User: What chemical problem does this site pose? The target is a DinB-like domain-containing protein from an unclassified member of candidate division NC10, and the binder is an 85-residue minibinder.

Target sequence: MTTEAGRRDALLAELDEAFADLQRTYRDLSDAQKRVVMQGTWSVKDILVHIAGWHREMAAALARLARGEKPVPEGVDYKDVDAWNARWVEASRQTPVTAVERELADSFVGFRQGVGALPENRLAPGRTADKIIHEVGMDHYRHHAVQIRAWREREGL

Starting binder: MSEENAKKFEEFKSEYLKGVRALKAEIKANGGKGADEAYDALKADASKDAAKLKKDLGVSDEDAKDFVWEPLDAVTDTDWLKKIR

In silico complex, binder last:
């Protein structure tokens, strides 16, 4: 009857599936293989780091939206995406891959909780939260899953 | 809410959204200047209008809350999200 009542659950299910699919692309790689540069200057580890970073920033943004607040705080500017990504990647240089994987899983839970806390009407297609969920979540995971699979095929991994 | 009042609510939303879209286009054209001020003004106006819609038309609390939410979509720049990859 009401697709609005089911949209949150559908988005959460899609997030879960896309995230699990991303994890399958690298789960059986060694830690050393996860540190090999695969795309530009980034390794699998670096990909996970920046996904976790965006999870944390956007979980907070979704929480602000749930309160009826602006998703980007005063004085914060996300337009220089490369600078945000570079800061997180550099800060994690000495972080073990296993700790990065744990942080990715933890930050996914936080992001997922942010989605779960929004009313159905705020999740309608094209609204701000809907864009955040797709671009930070499932579309992001699918994009990198394609990259990692292509790299593994090229390298015979 | 009556069918007549539901139609009035939809017409009011349509006219309100025209103004919101025009403001979003203006903010985008000037590089985002004044977005915070525009958001605050739109939210304040939407809150006053939501109270009137509840009183005059019987709009539910949930629909009135959603109406107040519309200004956030209007002034939020999301174009950068596609670049996080």
């Amino acid at each position: 009857m009401t697709t609005e009542a089911g949209r949150r659950d559908a988005l959460l299910a899609e997030l879960d599936e896309a995230f699990a699919d991303l994890q399958r692309t690298y789960r059986d790689l060694s830690d050393a293989q996860k540190r090999v540069v695969m795309q530009g200057t980034w390794s699998v580890k670096d990909i996970l780091v920046h996904i976790a970073g965006w999870h944390r920033e956007m979980a907070a943004a979704l929480a602000r939206l749930a309160r009826g607040e602006k998703p980007v705080p005063e004085g914060v500017d996300y337009k220089d995406v490369d600078a945000w990504n570079a800061r997180w990647v550099e800060a994690s240089r000495q972080t073990p891959v296993t700790a990065v994987e744990r942080e990715l899983a933890d930050s996914f839970v936080g992001f997922r909780q942010g989605v779960g806390a929004l009313p159905e009407n705020r999740l309608a297609p094209g609204r701000t939260a809907d864009k955040i969920i797709h671009e930070v979540g499932m579309d992001h995971y699918r994009h990198h899953a394609v990259q990692i699979r292509a790299w593994r095929e090229r390298e015979g991994l | 809410m009556s069918e007549e009042n539901a139609k009035k609510f939809e017409e009011f939303k349509s006219e309100y959204l025209k103004g919101v879209r025009a403001l979003k286009a203006e903010i985008k054209a000037n590089g985002g200047k004044g977005a915070d001020e525009a958001y605050d003004a739109l939210k304040a106006d939407a809150s006053k209008d939501a109270a009137k819609l509840k009183k005059d038309l019987g709009v539910s609390d949930e629909d009135a809350k959603d109406f107040v939410w519309e200004p956030l979509d209007a002034v939020t720049d999301t174009d950068w999200l596609k670049k996080i990859r």

Advisor: The site mixes oily and charged surfaces, so a binder must cover nonpolar side chains while finding partners for the charges beside them. Target W54, M58, Y78 and V81 offer a hydrophobic patch, while target K70, R127, K131 and E135 present charges. All structures here are computed, as is every verdict on whether an edit strengthens, weakens or maintains binding; nothing is measured.

User: What happens with D66Q, W69M and D73Q in the binder?

Advisor: This variant is predicted to be damaging relative to the start. Binder D66 and D73 originally form salt bridges with target R127, and binder W69 rests against target L65, A66, G68 and R122. The variant has no reliable pose, so its contacts are unknown. Neutralizing the acids beside an arginine could be costly, but so could losing the ring.

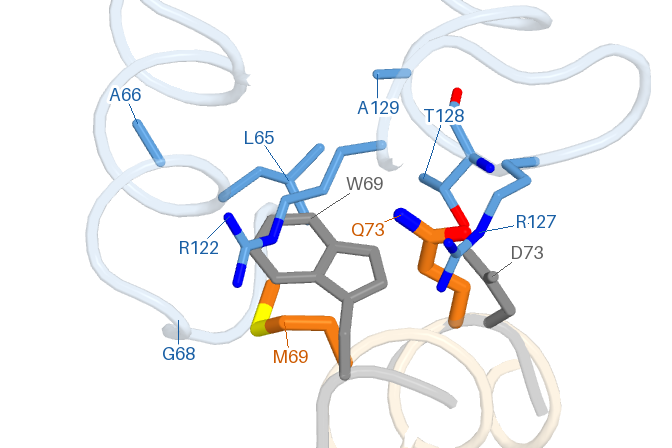
Binder W69M and D73Q overlaid on the earlier pose near target L65, R122, R127 and T128, with old side chains gray, new ones orange and target residues blue. Each close-up shows one of several predicted models, with close polar atoms joined by dashes; the text counts only contacts that most of the models share.

User: How about S14A, W69Y and E70D?

Advisor: Together they are predicted to be advantageous, and this variant becomes the running best. Binder Y69 lies against target N121 and R122, giving up the tryptophan's contacts with target L65, A66 and G68. Binder D70 keeps the salt bridge to target R127, and binder position 14 makes no lasting contact either way. Tyrosine may suit these polar neighbors, but no single edit can take the credit.

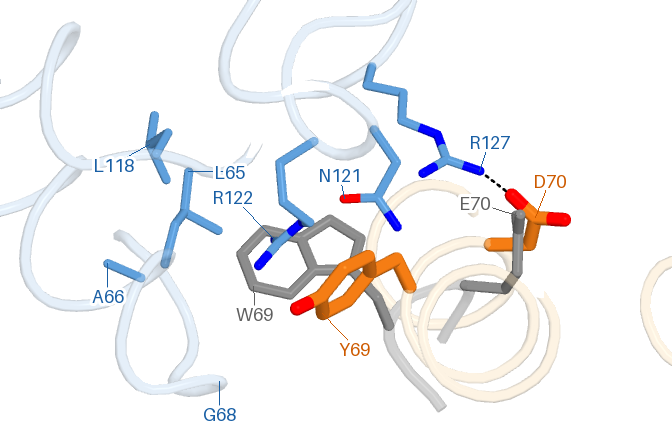
Binder W69Y and E70D beside target L65, N121, R122 and R127.

User: And D36E, D73T and R85H on that background?

Advisor: The combination is predicted to be severely damaging. Binder E36 loses the aspartate's salt bridge to target K70 but stays near the like charge of target E74. Binder T73 hydrogen-bonds to target T128 through backbone, but no longer pairs with target R127. Binder H85 lies against target H140, H143 and H144 without the arginine's bridge to target E135. Each edit removes a charge pair, a plausible shared cause.

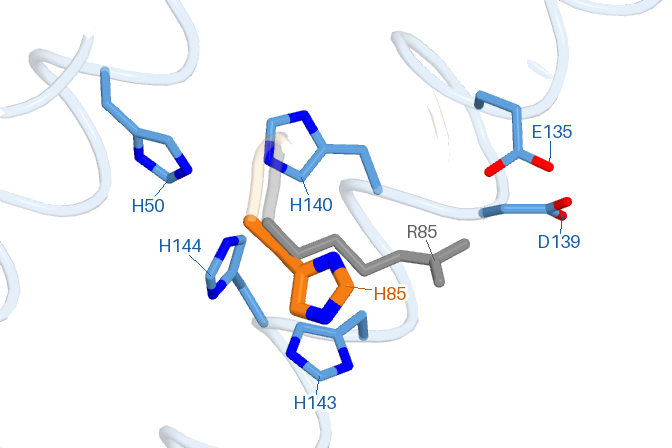
Binder R85H among target E135, D139, H140, H143 and H144.

User: What do E62G, D77E and K83Y do?

Advisor: They are predicted to be damaging. Binder G62 removes a charge near target E4, which ought to relieve repulsion, though glycine can destabilize a helix. Binder E77 only grazes target K79, where aspartate forms a salt bridge, and binder Y83 scarcely reaches target V81, which the lysine leans on. Those weakened contacts may outweigh any relief.

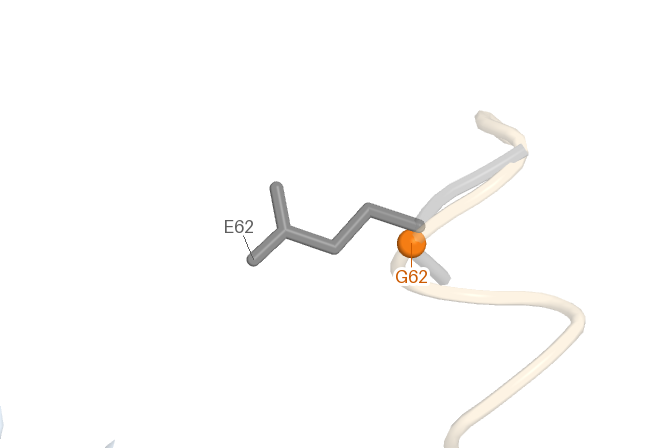
Binder E62G, with the old binder overlaid on the new pose and no target residue near enough to draw.

User: What about D70E alone, restoring the original residue?

Advisor: That edit is predicted to be strongly advantageous. Both acids form a salt bridge with target R127, but binder E70 also packs against it, and binder D73 gains packing on target T128. The extra methylene probably lets the acid lie along the arginine while pairing with its charge. The running best is now the start plus S14A and W69Y.

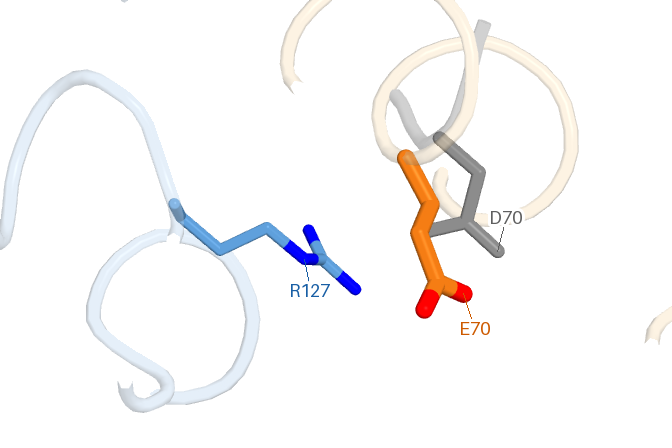
Binder D70E beside target R127.

User: How does a variant with Y39K, D40Q and E62V fare?

Advisor: It is predicted to be highly damaging. Binder Y39 packs against target K70 and binder D40 pairs with its charge; neither replacement holds a steady contact. Binder D36 also loses its bridge to that lysine, and binder V62 gives up a faint contact with target N121. Adding positive charge and removing negative charge near target K70 plausibly loosens the binder's second helix.

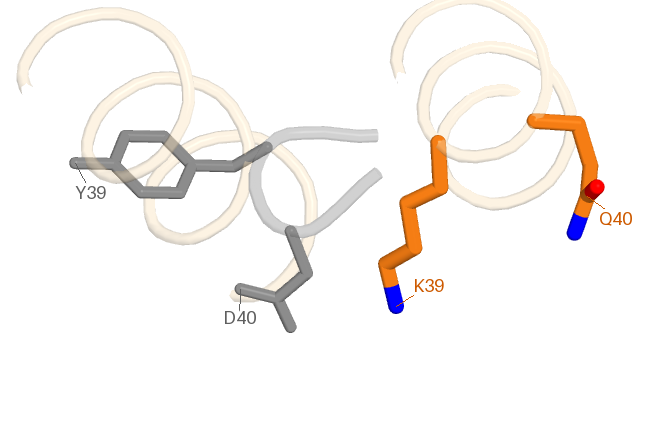
Binder Y39K and D40Q, with the old binder overlaid on the new pose and no target residue near enough to draw.

User: And Y69L by itself?

Advisor: Leucine here is predicted to be very damaging. It touches target G68 and R122 just as tyrosine does, so its own partners do not explain the result. Nearby, binder E70 and D73 lose their packing on target R127 and T128, respectively. A branched side chain may seat this helix less well than tyrosine's flat, hydroxyl-bearing ring.

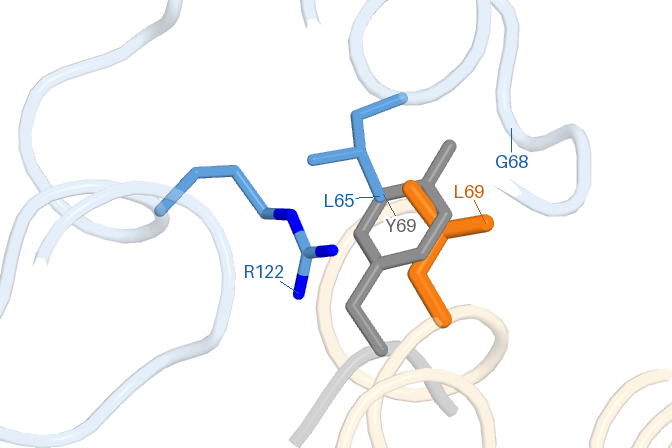
Binder Y69L near target L65, G68 and R122.

User: What comes of E62Q, Y69F and I84P?

Advisor: This set is predicted to be strongly damaging. Binder Q62 has no steady partner, and binder F69 keeps target R122 but leaves target G68. Binder P84 retains target W54, H140 and N85 and picks up target E135, but loses packing on target V81 and V136 and the backbone hydrogen bond to target H50. Proline may distort the helix end, although the loss of binder D66's bridge to target R127 could also matter.

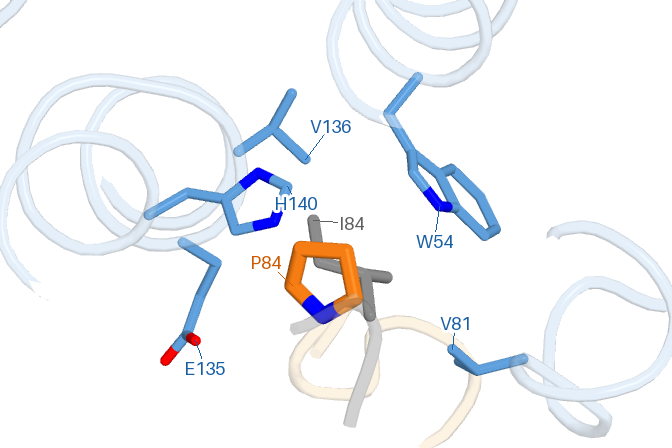
Binder I84P among target W54, V81, E135, V136 and H140.

User: How about D66N, W80Y and K83V?

Advisor: The variant is predicted to be heavily damaging. Binder N66 trades a salt bridge with target R127 for a hydrogen bond. Binder Y80 keeps target M58 and Y78 but exchanges target W54 for V72, while binder V83 still touches target V81. Binder I84 also loses its backbone hydrogen bonds to target H50 and N85. The blame cannot be divided among these edits.

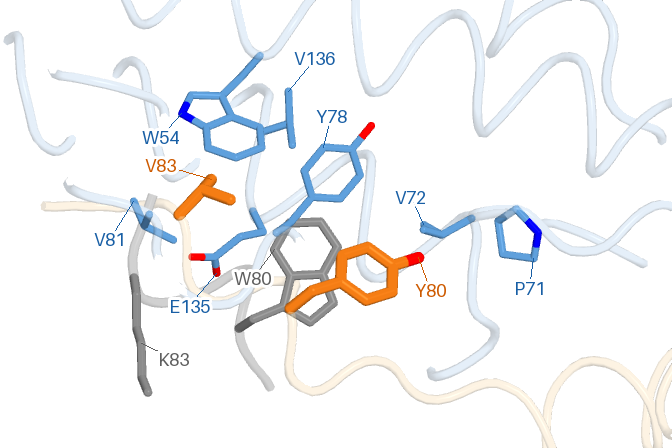
Binder W80Y and K83V near target W54, V72, Y78 and V81.

User: What do the predictions say for D45S, Y69F and W80H?

Advisor: These edits are predicted to be severely damaging. Binder position 45 stays out of steady contact, and binder F69 keeps tyrosine's partners. Binder H80 touches target Y78 and V81 but no longer W54 or M58. The smaller, more polar ring probably covers this hydrophobic patch poorly, though the missing hydroxyl at binder position 69 may contribute.

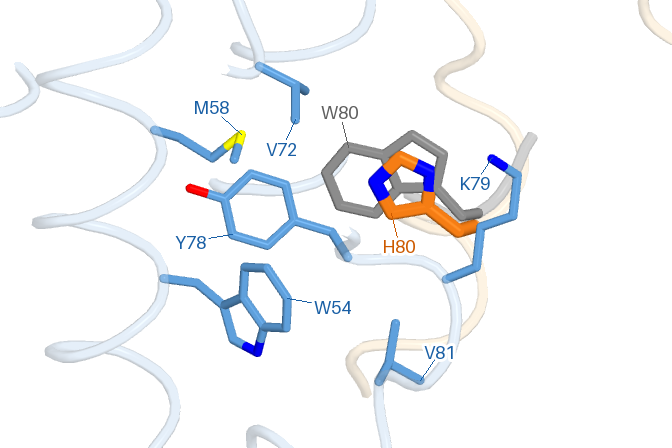
Binder W80H near target W54, M58, Y78 and V81.

User: And K43P, D66K and Y69F?

Advisor: That trio is predicted to be very damaging. Binder P43 loses the lysine's hydrogen bond to the backbone of target G68 and may kink its helix. Binder K66 still touches target N121, but puts a positive charge where an acid paired with target R127. Binder F69 retains target G68 and R122. Phenylalanine has only appeared alongside other edits, so its own cost is unresolved.

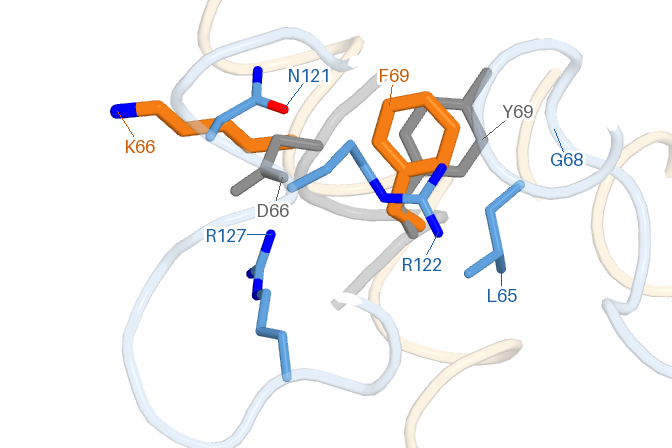
Binder Y69F and D66K near target G68, N121, R122 and R127.

User: What happens with Y39R, D73S and L81F?

Advisor: They are predicted to be strongly damaging, and no dependable pose emerges. In the running best, binder Y39 packs on target K70, binder D73 engages target R127 and T128, and binder L81 sits against target K131, I132 and E135. Charge repulsion, a lost salt bridge and crowding by the new ring are all possible, but remain guesses.

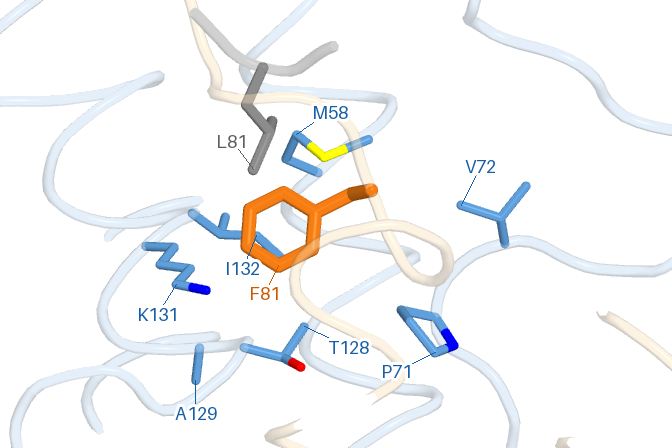
Binder L81F overlaid on the earlier pose near target M58, T128, K131 and I132.

User: What about just T76M?

Advisor: This single edit is predicted to be highly damaging. Binder T76 only brushes target P71 and T128, whereas methionine packs against that proline. Meanwhile, binder D40 loses its bridge to target K70, and binder E70 and D73 lose packing on target R127 and T128. The longer side chain may gain its contact by nudging the surrounding interface out of place.

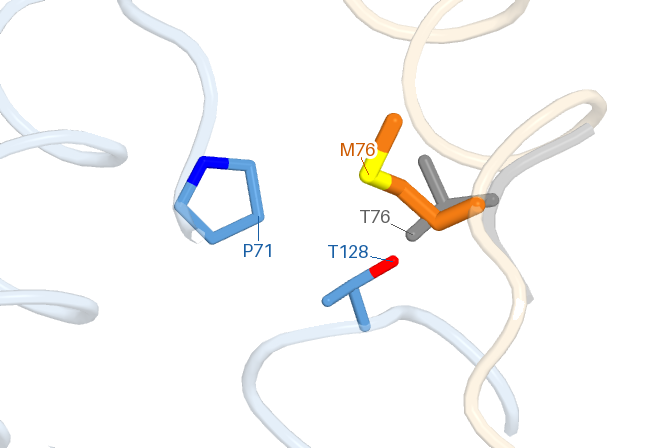
Binder T76M beside target P71 and T128.

User: How do D36R, Y39K and W80F turn out?

Advisor: Together they are predicted to be severely damaging. Binder R36 and K39 both lose contact with target K70, and binder K43 loses its hydrogen bond to target G68. Binder F80 keeps the tryptophan's partners, target W54, M58 and Y78. That points suspicion toward the added positive charges near target K70, without clearing the phenylalanine.

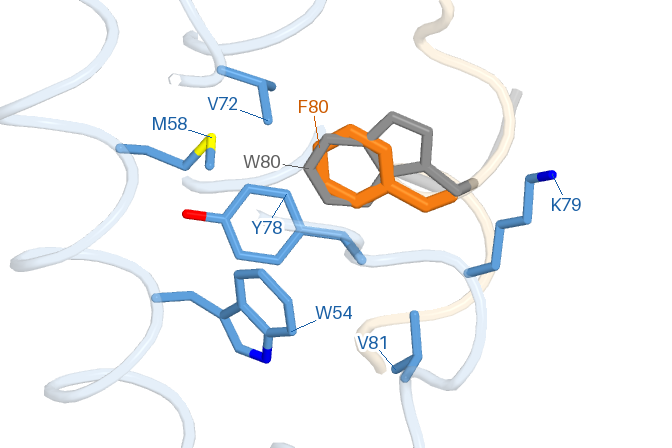
Binder W80F near target W54, M58 and Y78.

User: And P71A, V75I and W80Y?

Advisor: This variant is predicted to be advantageous and becomes the running best. Binder positions 71 and 75 make no steady target contact before or after. Binder Y80 keeps target M58 and Y78 while letting go of target W54, and binder D66 gains a hydrogen bond to target N121. Replacing proline with alanine may steady the binder's third helix, but none of these edits is isolated. The earlier failure of a variant containing W80Y may therefore reflect its companion edits.

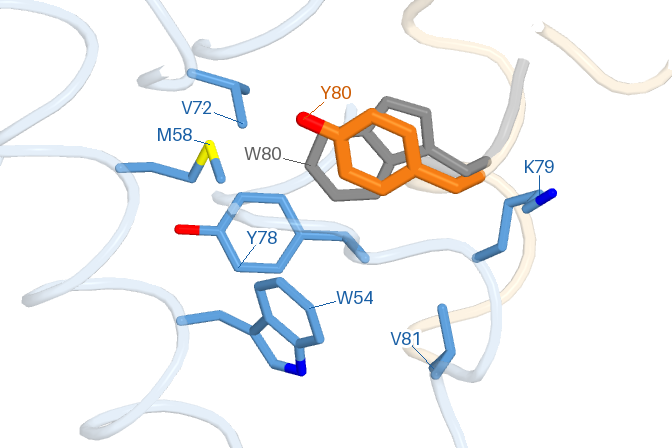
Binder W80Y near target W54, M58 and Y78.

User: What about Y69W, D73W and K83W?

Advisor: The tryptophans are predicted to be strongly damaging, leaving no trustworthy pose. They replace binder Y69 against target R122, binder D73 against target R127 and T128, and binder K83 against target V81. Tryptophan at binder position 69 is compatible with the starting pose, so burdening position 73 with a bulky neutral ring is a likelier culprit, though unproven.

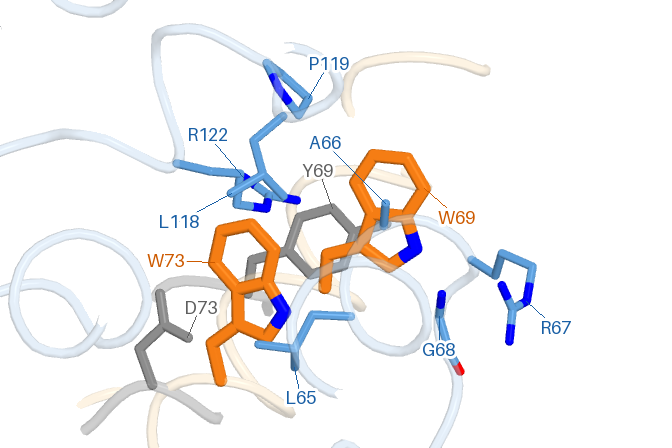
Binder D73W and Y69W near target L65, G68, L118 and R122.

User: Which design is best overall, and what does this target want?

Advisor: The best carries S14A, W69Y, P71A, V75I and W80Y. It is predicted to be strongly advantageous over the start, with a confidently modelled interface.

Final binder: MSEENAKKFEEFKAEYLKGVRALKAEIKANGGKGADEAYDALKADASKDAAKLKKDLGVSDEDAKDFVYEALDAITDTDYLKKIR

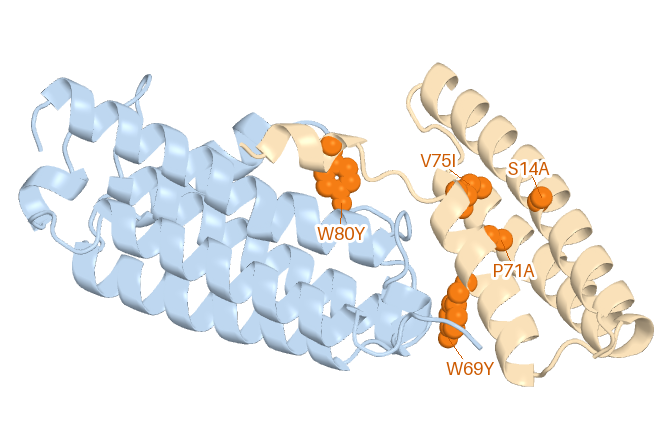
The final complex, with the target pale blue, the binder pale orange and side chains that differ from the start as orange spheres.

The predictions favor acids at binder positions 66, 70 and 73 around target R127, with glutamate clearly preferred to aspartate at 70. Every variant replacing binder D73 fares poorly, though always with other edits. Target K70 is best met by binder D36, Y39 and D40, while binder K43 reaches the backbone of target G68.

They also favor tyrosine at binder position 69 against target R122, and an aromatic ring at 80, tyrosine in the best design, against target M58 and Y78. Binder L81 and I84 supply aliphatic packing on target M58, I132, W54 and V136, with a backbone hydrogen bond from binder I84 to target H50.

The clearest edits to avoid are binder Y69L and T76M, each predicted to be damaging alone. Combined edits also argue, less directly, against positive charges facing target K70 or R127, histidine at binder position 80, and proline at binder positions 43 and 84.